Nanobody variants against Cas2

Target, CRISPR-associated endoribonuclease Cas2: MYVILIYDMDSKRVGKMLKLCRQYLNWIQNSVFEGEISPSRLKKLSAKMKMIMNEDYDSIIIFKHRQKIEMNREVIGVERNPLDKFL

Starting nanobody, numbered sequentially along its chain: EVQLVESGGGLVKPGGSLRLSCAASGFTVSTYFMAWFRQAPGKEREFVSAIFRSGNIFYARSVKGRFTISRDNAKNSLYLQMNSLRAEDTAVYYCAASKPGKVVESGDDFAYWGQGTLVTVSS

Predicted structure:
């Protein structure tokens, strides 16, 4: 299956998460990974990610696609909203 | 308990603008991972935009530069400002939410969904 993986986590944990995700997926940009992965390998990755994340603050989302996701390299861009930073 | 209610959909000409709203109850929008999805007739539901608890924002490439996601804590609402609309933007738009600290696997794993609001872009 083809996946796009995005995480949002504290800077003190982001280095470990990056190193882990690079073992399974292609690093596209800050906190964004994508690539082909088997269901069993994705399950292993998810379990290891849970060991790193803090469940009170960190978020991880995985978009799963069955096939034909080549346009997917260009599906997600990152943009910050300055006003929302002050909430 | 938790509810999401979308509004603001309608018929608009290409190049036009619409603002979608998602009123939330049962939680504070700034404490959750919030997202917009859309589903065109005969197609799979696709990601449009998301805002994380931290305020980090992500857009699908097909909408980047045209759509803007935002949230308003005073109104406890999520918004999607859609500019430069195209026929291919025609879809039902859904608001979705998930607690932090979870690995959310695709849109199927979001805990809360709105009913959807229809956007039609037609000349």
């Amino acid at each position: 299956m083809y996946v796009i993986l995005i995480y949002d986590m504290d800077s003190k944990r982001v280095g470990k998460m990056l190193k882990l995700c690079r073992q399974y997926l292609n690093w596209i940009q800050n906190s964004v990974f994508e690539g082909e992965i088997s269901p069993s390998r994705l399950k292993k990755l998810s379990a290891k990610m849970k060991m790193i994340m803090n469940e009170d603050y960190d978020s991880i989302i995985i978009f799963k696609h069955r096939q034909k996701i080549e346009m997917n390299r260009e599906v997600i861009g990152v943009e910050r909203n300055p006003l929302d930073k002050f909430l | 308990e938790v509810q999401l209610v979308e509004s603001g959909g309608g018929l608009v000409k290409p190049g036009g603008s619409l603002r979608l709203s998602c009123a939330a109850s049962g939680f504070t929008v700034s404490t959750y991972f919030m997202a917009w999805f859309r589903q065109a007739p005969g197609k799979e539901r696709e990601f449009v935009s998301a805002i994380f608890r931290s305020g980090n924002i992500f857009y699908a490439r097909s909408v980047k530069g045209r759509f803007t996601i935002s949230r308003d804590n005073a109104k406890n609402s999520l918004y999607l400002q859609m500019n430069s609309l195209r026929a291919e933007d025609t879809a039902v738009y859904y608001c979705a939410a998930s607690k932090p600290g979870k690995v959310v696997e695709s849109g199927d794993d979001f805990a809360y969904w709105g009913q959807g609001t229809l956007v039609t872009v037609s000349s």

All structures and effects came from computational prediction, and none was measured in a lab.

1. G101->F + V103->I left computed binding about the same. In the binder's CDR3, G101 had formed backbone hydrogen bonds with target E55 and D58, whereas F101 rested against E55. I103 kept the valine's contact with target K50 but traded I60 and I62 for S46. The binder shifted, losing the backbone bonds from its V104 to target I60 and from its S106 to target I62. New packing may have offset the lost bonds. The starting nanobody remained the best design so far.

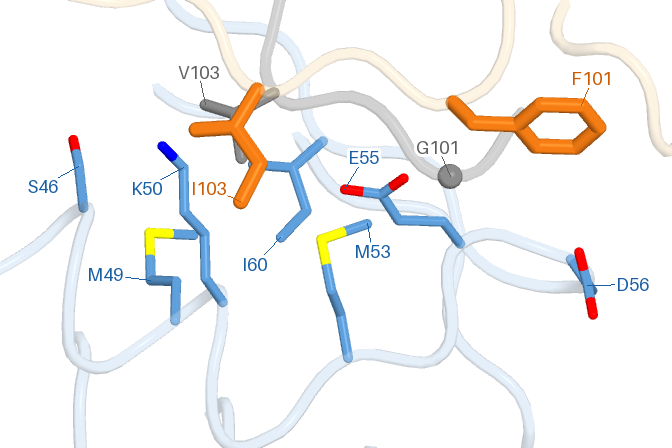
G101->F + V103->I, with old side chains in gray, new ones in orange, and target residues including S46, K50, E55 and I60 in blue. Only one of the repeated predictions is pictured each time, with dashes for its possible hydrogen bonds; a bond that most other predictions lack is treated as absent in the text.

2. K102->T was predicted to be harmless, though no help. Binder K102 had paired its backbone with target I60, while T102, in a shifted pose, only grazed target M53 and I60. Since the original bond came from the main chain, the lysine side chain was probably dispensable. The substitution was not kept.

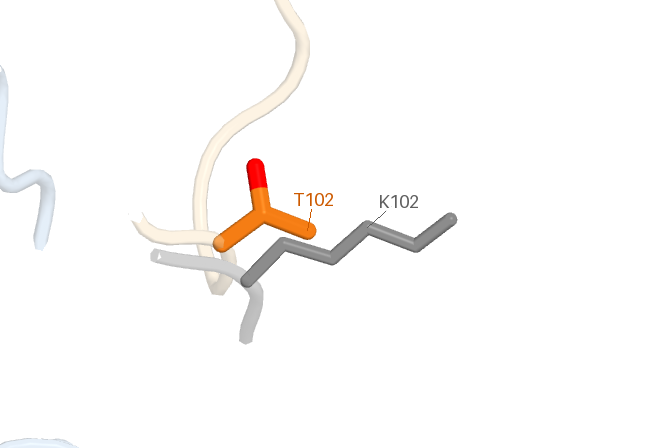
K102->T, with no target residue near enough to be drawn.

3. With I57->T + F58->Y, the modelled interaction held steady. In CDR2, I57 had lacked a consistent partner, and T57 hydrogen-bonded to the backbone of target E79. Y58 still covered target I6 and V32, as expected of a similar ring, and met V78 in place of I76. Binder S54 gained a backbone bond to target D8, while binder S106 lost its bond to target I62. These changes seemed to balance, and neither substitution was carried forward.

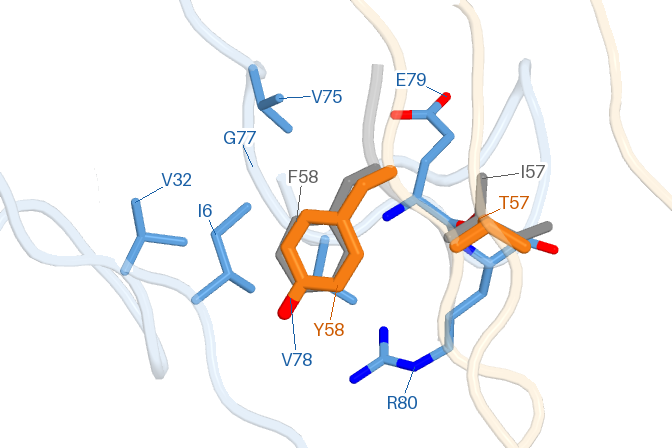
I57->T + F58->Y beside target I6, V32, V78 and E79.

4. I57->T alone made no real difference to predicted binding. T57 formed a main-chain hydrogen bond with target E79. Binder E105 gained packing against target I62, and binder S106 again lost its backbone bond there. Together with the previous mutant, this suggested that neither the threonine nor the tyrosine had hidden a sizeable effect of the other. I57 stayed.

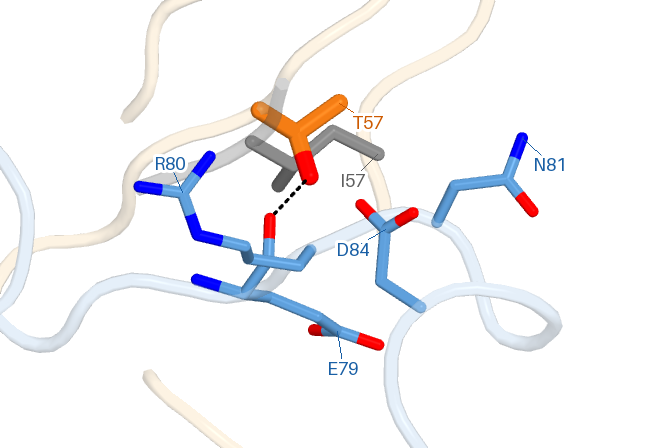
I57->T with target E79, R80, N81 and D84.

5. A111->S was expected neither to help nor to hurt. Neither residue at this CDR3 position made lasting contact with the target, so the added hydroxyl apparently had nothing to engage. Elsewhere, binder S54 gained a backbone bond to target D8, and framework F37 came away from target F63. The alanine was retained.

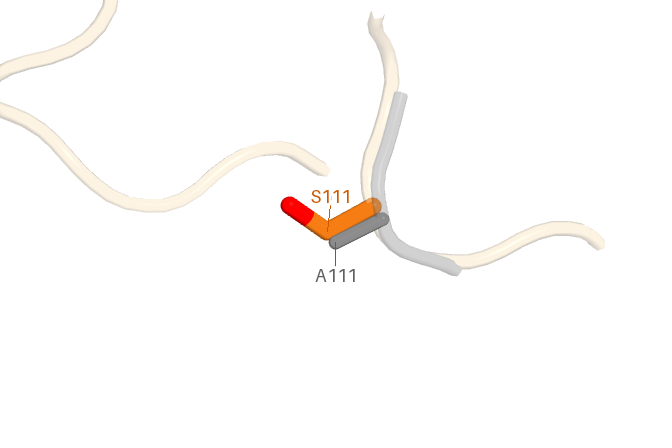
A111->S, with the old binder laid onto the new pose and no target residue close enough to draw.

6. F52->R made computed binding go down. The CDR2 phenylalanine had lain against target I6, D8 and S59. The mutant could not be placed reliably, so its contacts were unknown. Arginine might seem a natural partner for the acidic D8, but the result suggested that a flat, nonpolar ring beside I6 mattered more than a possible salt bridge. F52 was kept.

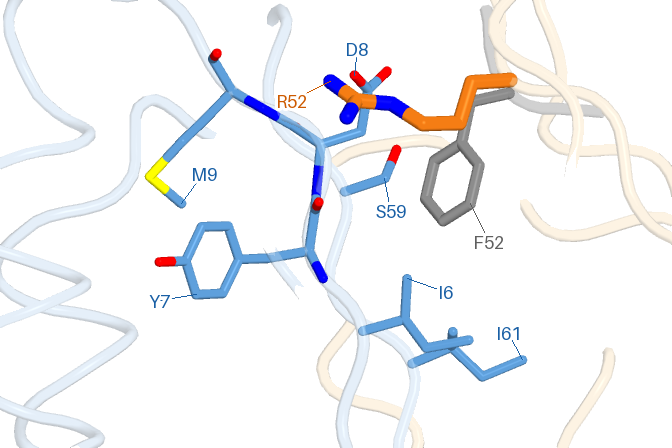
F52->R laid onto the earlier design's pose, near target I6, D8, S59 and I61.

7. For F52->Y + F58->M, predicted binding was weaker. Both binder phenylalanines had touched target I6, with F52 also meeting D8 and S59, and F58 meeting V32 and I76. No dependable arrangement of the complex emerged. The added hydroxyl at 52 may have been hard to accommodate, or the flexible methionine may have packed less well, but the pair did not separate these possibilities. Both were dropped.

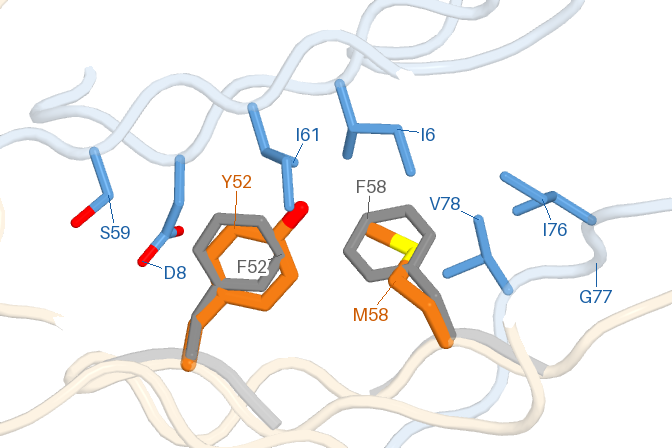
F52->Y + F58->M laid onto the earlier design's pose, with target I6, D8, S59, I76 and V78.

8. F110->I left the modelled interaction about as strong as before. The CDR3 ring had touched target I61, and the shorter isoleucine had no regular contact. That loss seemed to cost little, perhaps because binder F33 and V104 also covered I61 in the starting design. The mutant was set aside.

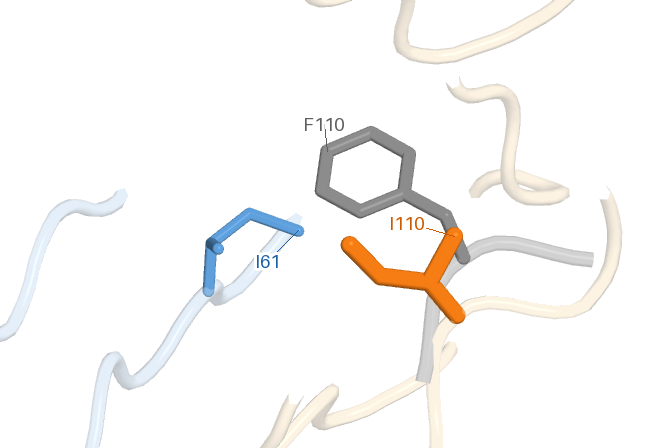
F110->I next to target I61.

9. After Y59->V, computed binding stayed level. Binder Y59 had only brushed target V75, and V59 made a similarly faint contact with target I76. The large aromatic side chain therefore appeared to contribute little to the interface. The best design so far did not change.

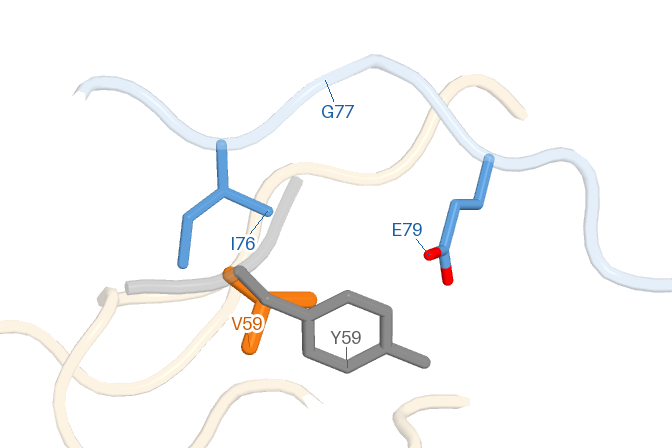
Y59->V near target I76, G77 and E79.

10. K102->F was predicted to be neutral. In place of the lysine's backbone bond to target I60, F102 packed against S46, M49 and K50 of the target helix, along with M53, I60 and I62. The binder moved, bringing its F47 to target M71 and its R61 to target E70, but binder V103 and S106 both lost their hold on target I62. Filling this largely nonpolar patch from position 102 may have cost as much as it gained. It was not adopted.

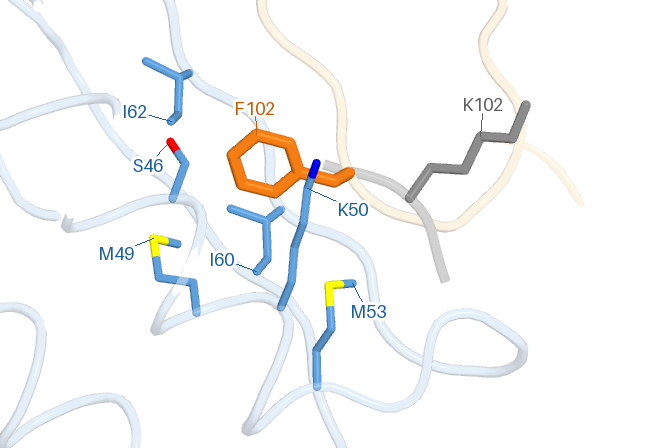
K102->F among target S46, M49, K50, M53, I60 and I62.

11. F52->H was expected to hurt binding. The phenylalanine's packing against target I6, D8 and S59 gave way to a complex too uncertain to interpret. Histidine keeps a flat ring but is smaller and more polar. Every replacement tried here had added polarity, which suggested a preference for a plain hydrophobic ring, although tyrosine had not been tested alone. F52 stayed in place.

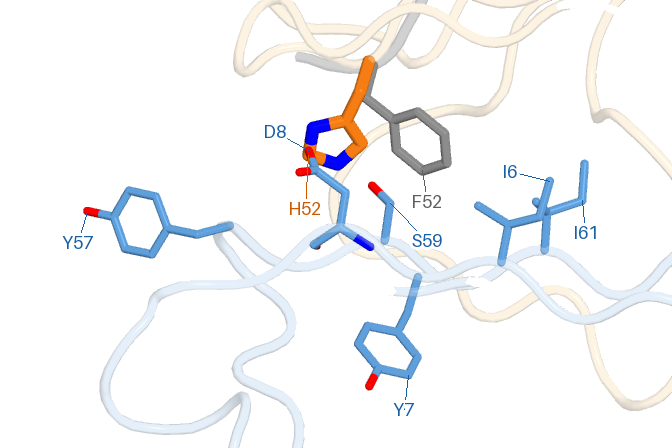
F52->H laid onto the earlier design's pose, beside target I6, D8, Y57, S59 and I61.

12. S106->I produced no clear change in predicted binding. I106 preserved the serine's backbone bond to target I62 and added side-chain packing against target F63. Binder F47 and F58 also reached target M71, and binder Y59 paired its backbone with target N72. The contacts did not explain why these additions brought no benefit. The serine was retained.

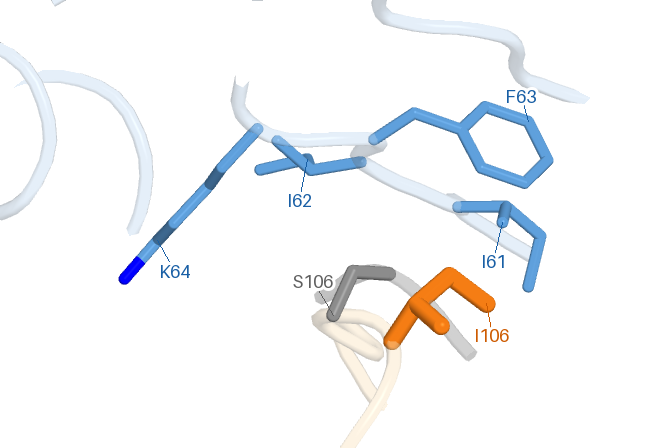
S106->I with target I61, I62, F63 and K64.

13. With S106->Y, computed binding was essentially unchanged. Tyrosine also kept the backbone bond to target I62 and leaned on target F63. The pose shifted, binder S54 gained a backbone bond to target D8, and binder F37 lost contact with F63. Position 106 seemed to accept large side chains without profiting from them, and this one was not kept.

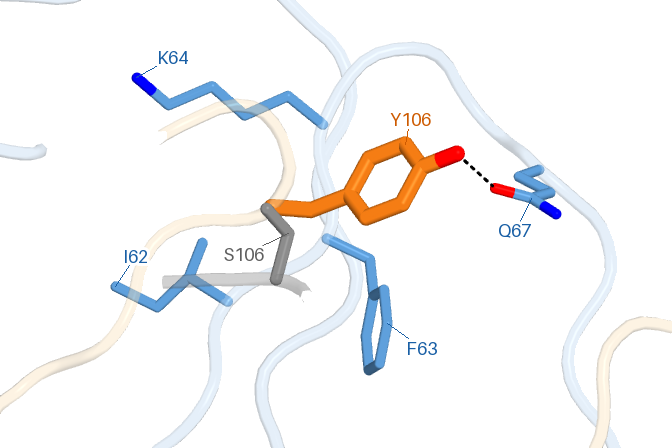
S106->Y with target I62, F63, K64 and Q67.

14. F110->M was predicted to be harmless but offered no gain. Like isoleucine, methionine failed to maintain the ring's contact with target I61, which supported the view that this contact was peripheral. The starting nanobody was still the best design so far.

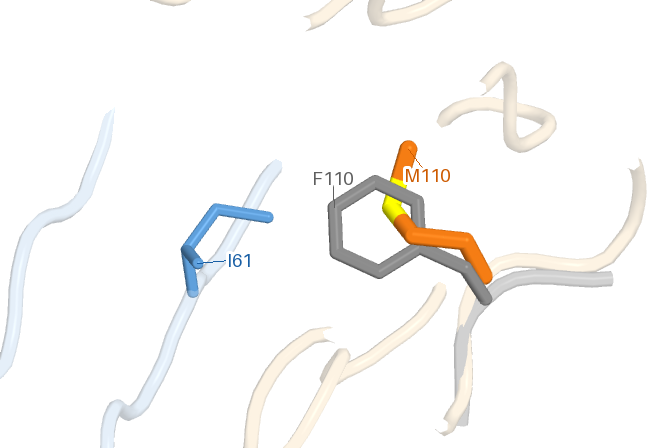
F110->M next to target I61.

15. F33->L made the modelled interaction stronger. In CDR1, F33 had packed against target I61, and L33 touched both S59 and I61 on that strand. Binder S54 gained a backbone bond to target D8, and the binder's own K64 reached target G77. Leucine is still hydrophobic but less bulky, which may have let the neighbouring loops settle more closely onto the target. This mutant became the best design so far.

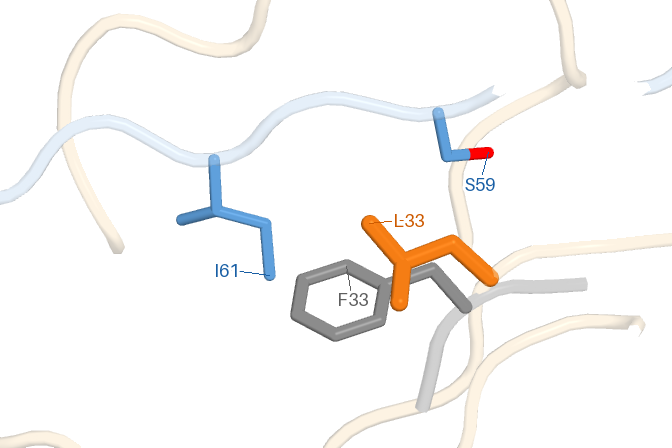
F33->L beside target S59 and I61.

16. When F58->L was added to the L33 design, computed binding went up. In that background, binder F58 had contacted target I6, V32 and V78. L58 kept I6 and V78 and exchanged V32 for F63, while binder I57 gained packing against target E79. A compact, branched side chain seemed to suit the nonpolar strand surface at I6 and F63 better than an aromatic ring did. Both leucines were carried forward.

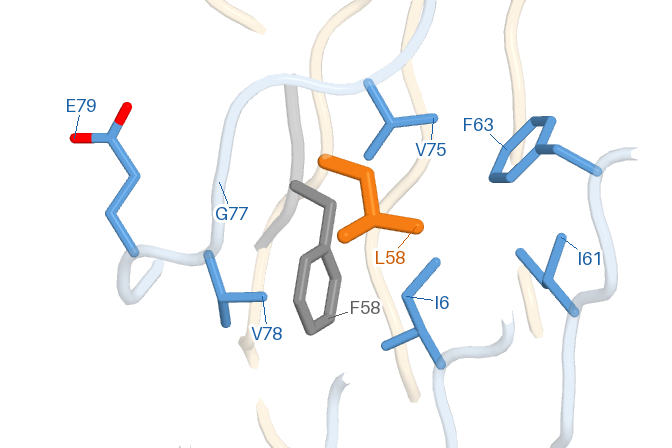
F58->L among target I6, I61, F63, V78 and E79.

17. G101->L + V104->Y made predicted binding far weaker. Binder G101 had bonded to the backbone of target D58, and L101 found no stable partner. V104 had paired with the backbone of target I60 and I62 while packing against I61, but Y104 retained only the link to I62. As the pose shifted, binder S54 lost its backbone bond to target D8, and binder I57 and P100 left target E79 and D56, respectively. Extra bulk probably pried CDR3 from the target strand, though either substitution could have been responsible. Neither was kept.

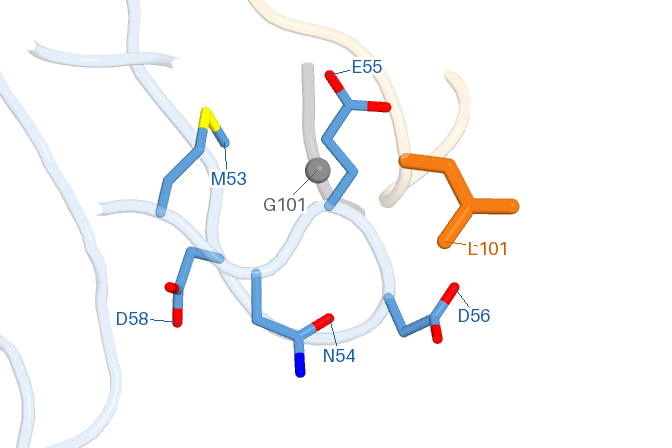
G101->L near target M53, N54, E55, D56 and D58.

18. S54->N + V104->W was predicted to be very harmful. N54 kept the serine's hydrogen bonding to target D8 and packed against it, but lost the bond to target R80. W104 preserved the backbone pairing with target I60 and I62, yet no longer packed against I61. In the shifted pose, binder N56 lost target D8 and binder L58 lost target F63. New contacts from binder R53, G101 and E105 to target D8, E55 and K64, respectively, did not compensate. This mutant and the previous one shared a large aromatic at 104 and the loss of its I61 contact, pointing to a size limit there, although neither isolated it. The pair was discarded.

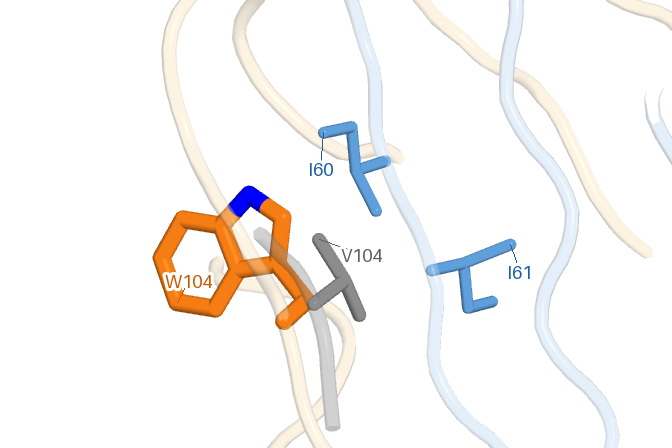
V104->W beside target I60 and I61.

19. With K102->T + V103->I, the modelled interaction got stronger. T102 maintained the backbone bond to target I60. I103 kept the valine's contacts with target K50, I60 and I62 and extended to S46, M49 and M53, plausibly filling more of the space between helix and strand. Binder G101 gained a backbone bond to target K50 and binder E105 packed against target K64, while binder R53 lost its bond to target D56. On the starting design, K102->T alone and V103->I alongside G101->F had both been neutral, so the gain may have depended on the pairing or on the leucines already present. Both substitutions were kept.

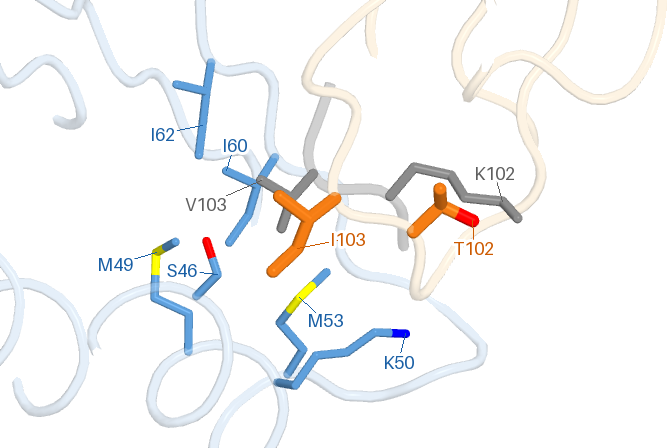
K102->T + V103->I among target S46, M49, K50, M53, I60 and I62.

The best design overall carried F33->L + F58->L + K102->T + V103->I. Its predicted binding was far stronger than that of the starting nanobody, and its interface was modelled with confidence.

Final design: EVQLVESGGGLVKPGGSLRLSCAASGFTVSTYLMAWFRQAPGKEREFVSAIFRSGNILYARSVKGRFTISRDNAKNSLYLQMNSLRAEDTAVYYCAASKPGTIVESGDDFAYWGQGTLVTVSS

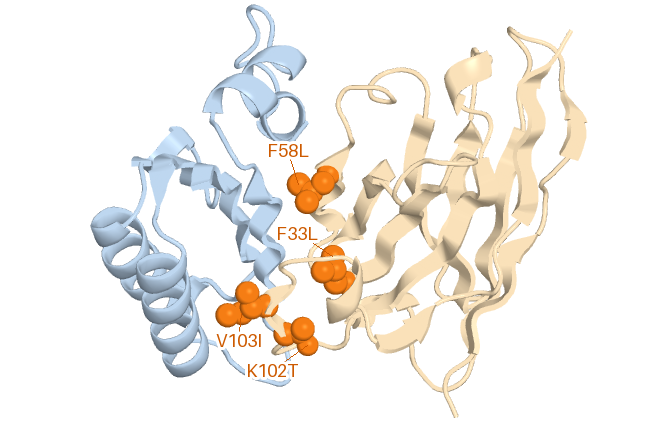
The whole final complex, with the target in pale blue, the binder in pale orange, and side chains that differ from the start as orange spheres.

The predictions favored a binder whose CDR3 ran along the edge of a target strand, with the backbones of G101, T102 and V104 hydrogen-bonded to target D58, I60 and I62. The preferred side chains there were modest in size: glycine at 101, threonine at 102 together with an isoleucine at 103 that reached the target helix, and valine at 104 against target I61. At the end of this stretch, acidic E105 formed a salt bridge with target K64.

On the nonpolar face formed by target I6, I61 and F63, the predictions favored leucine over phenylalanine at binder positions 33 and 58, but phenylalanine over the alternatives tried at 52. Framework F47 added cover for target F63, and the small polar binder residues S54 and N56 supplied hydrogen bonds to target D8.

The predictions argued against polar or charged replacements for binder F52 and, from paired substitutions only, against large aromatics at 104. The changes tried at binder positions 57, 59, 106, 110 and 111 made little difference, even when they added contacts. Overall, the models favored hydrophobic side chains sized to fit while leaving the backbone pairing intact.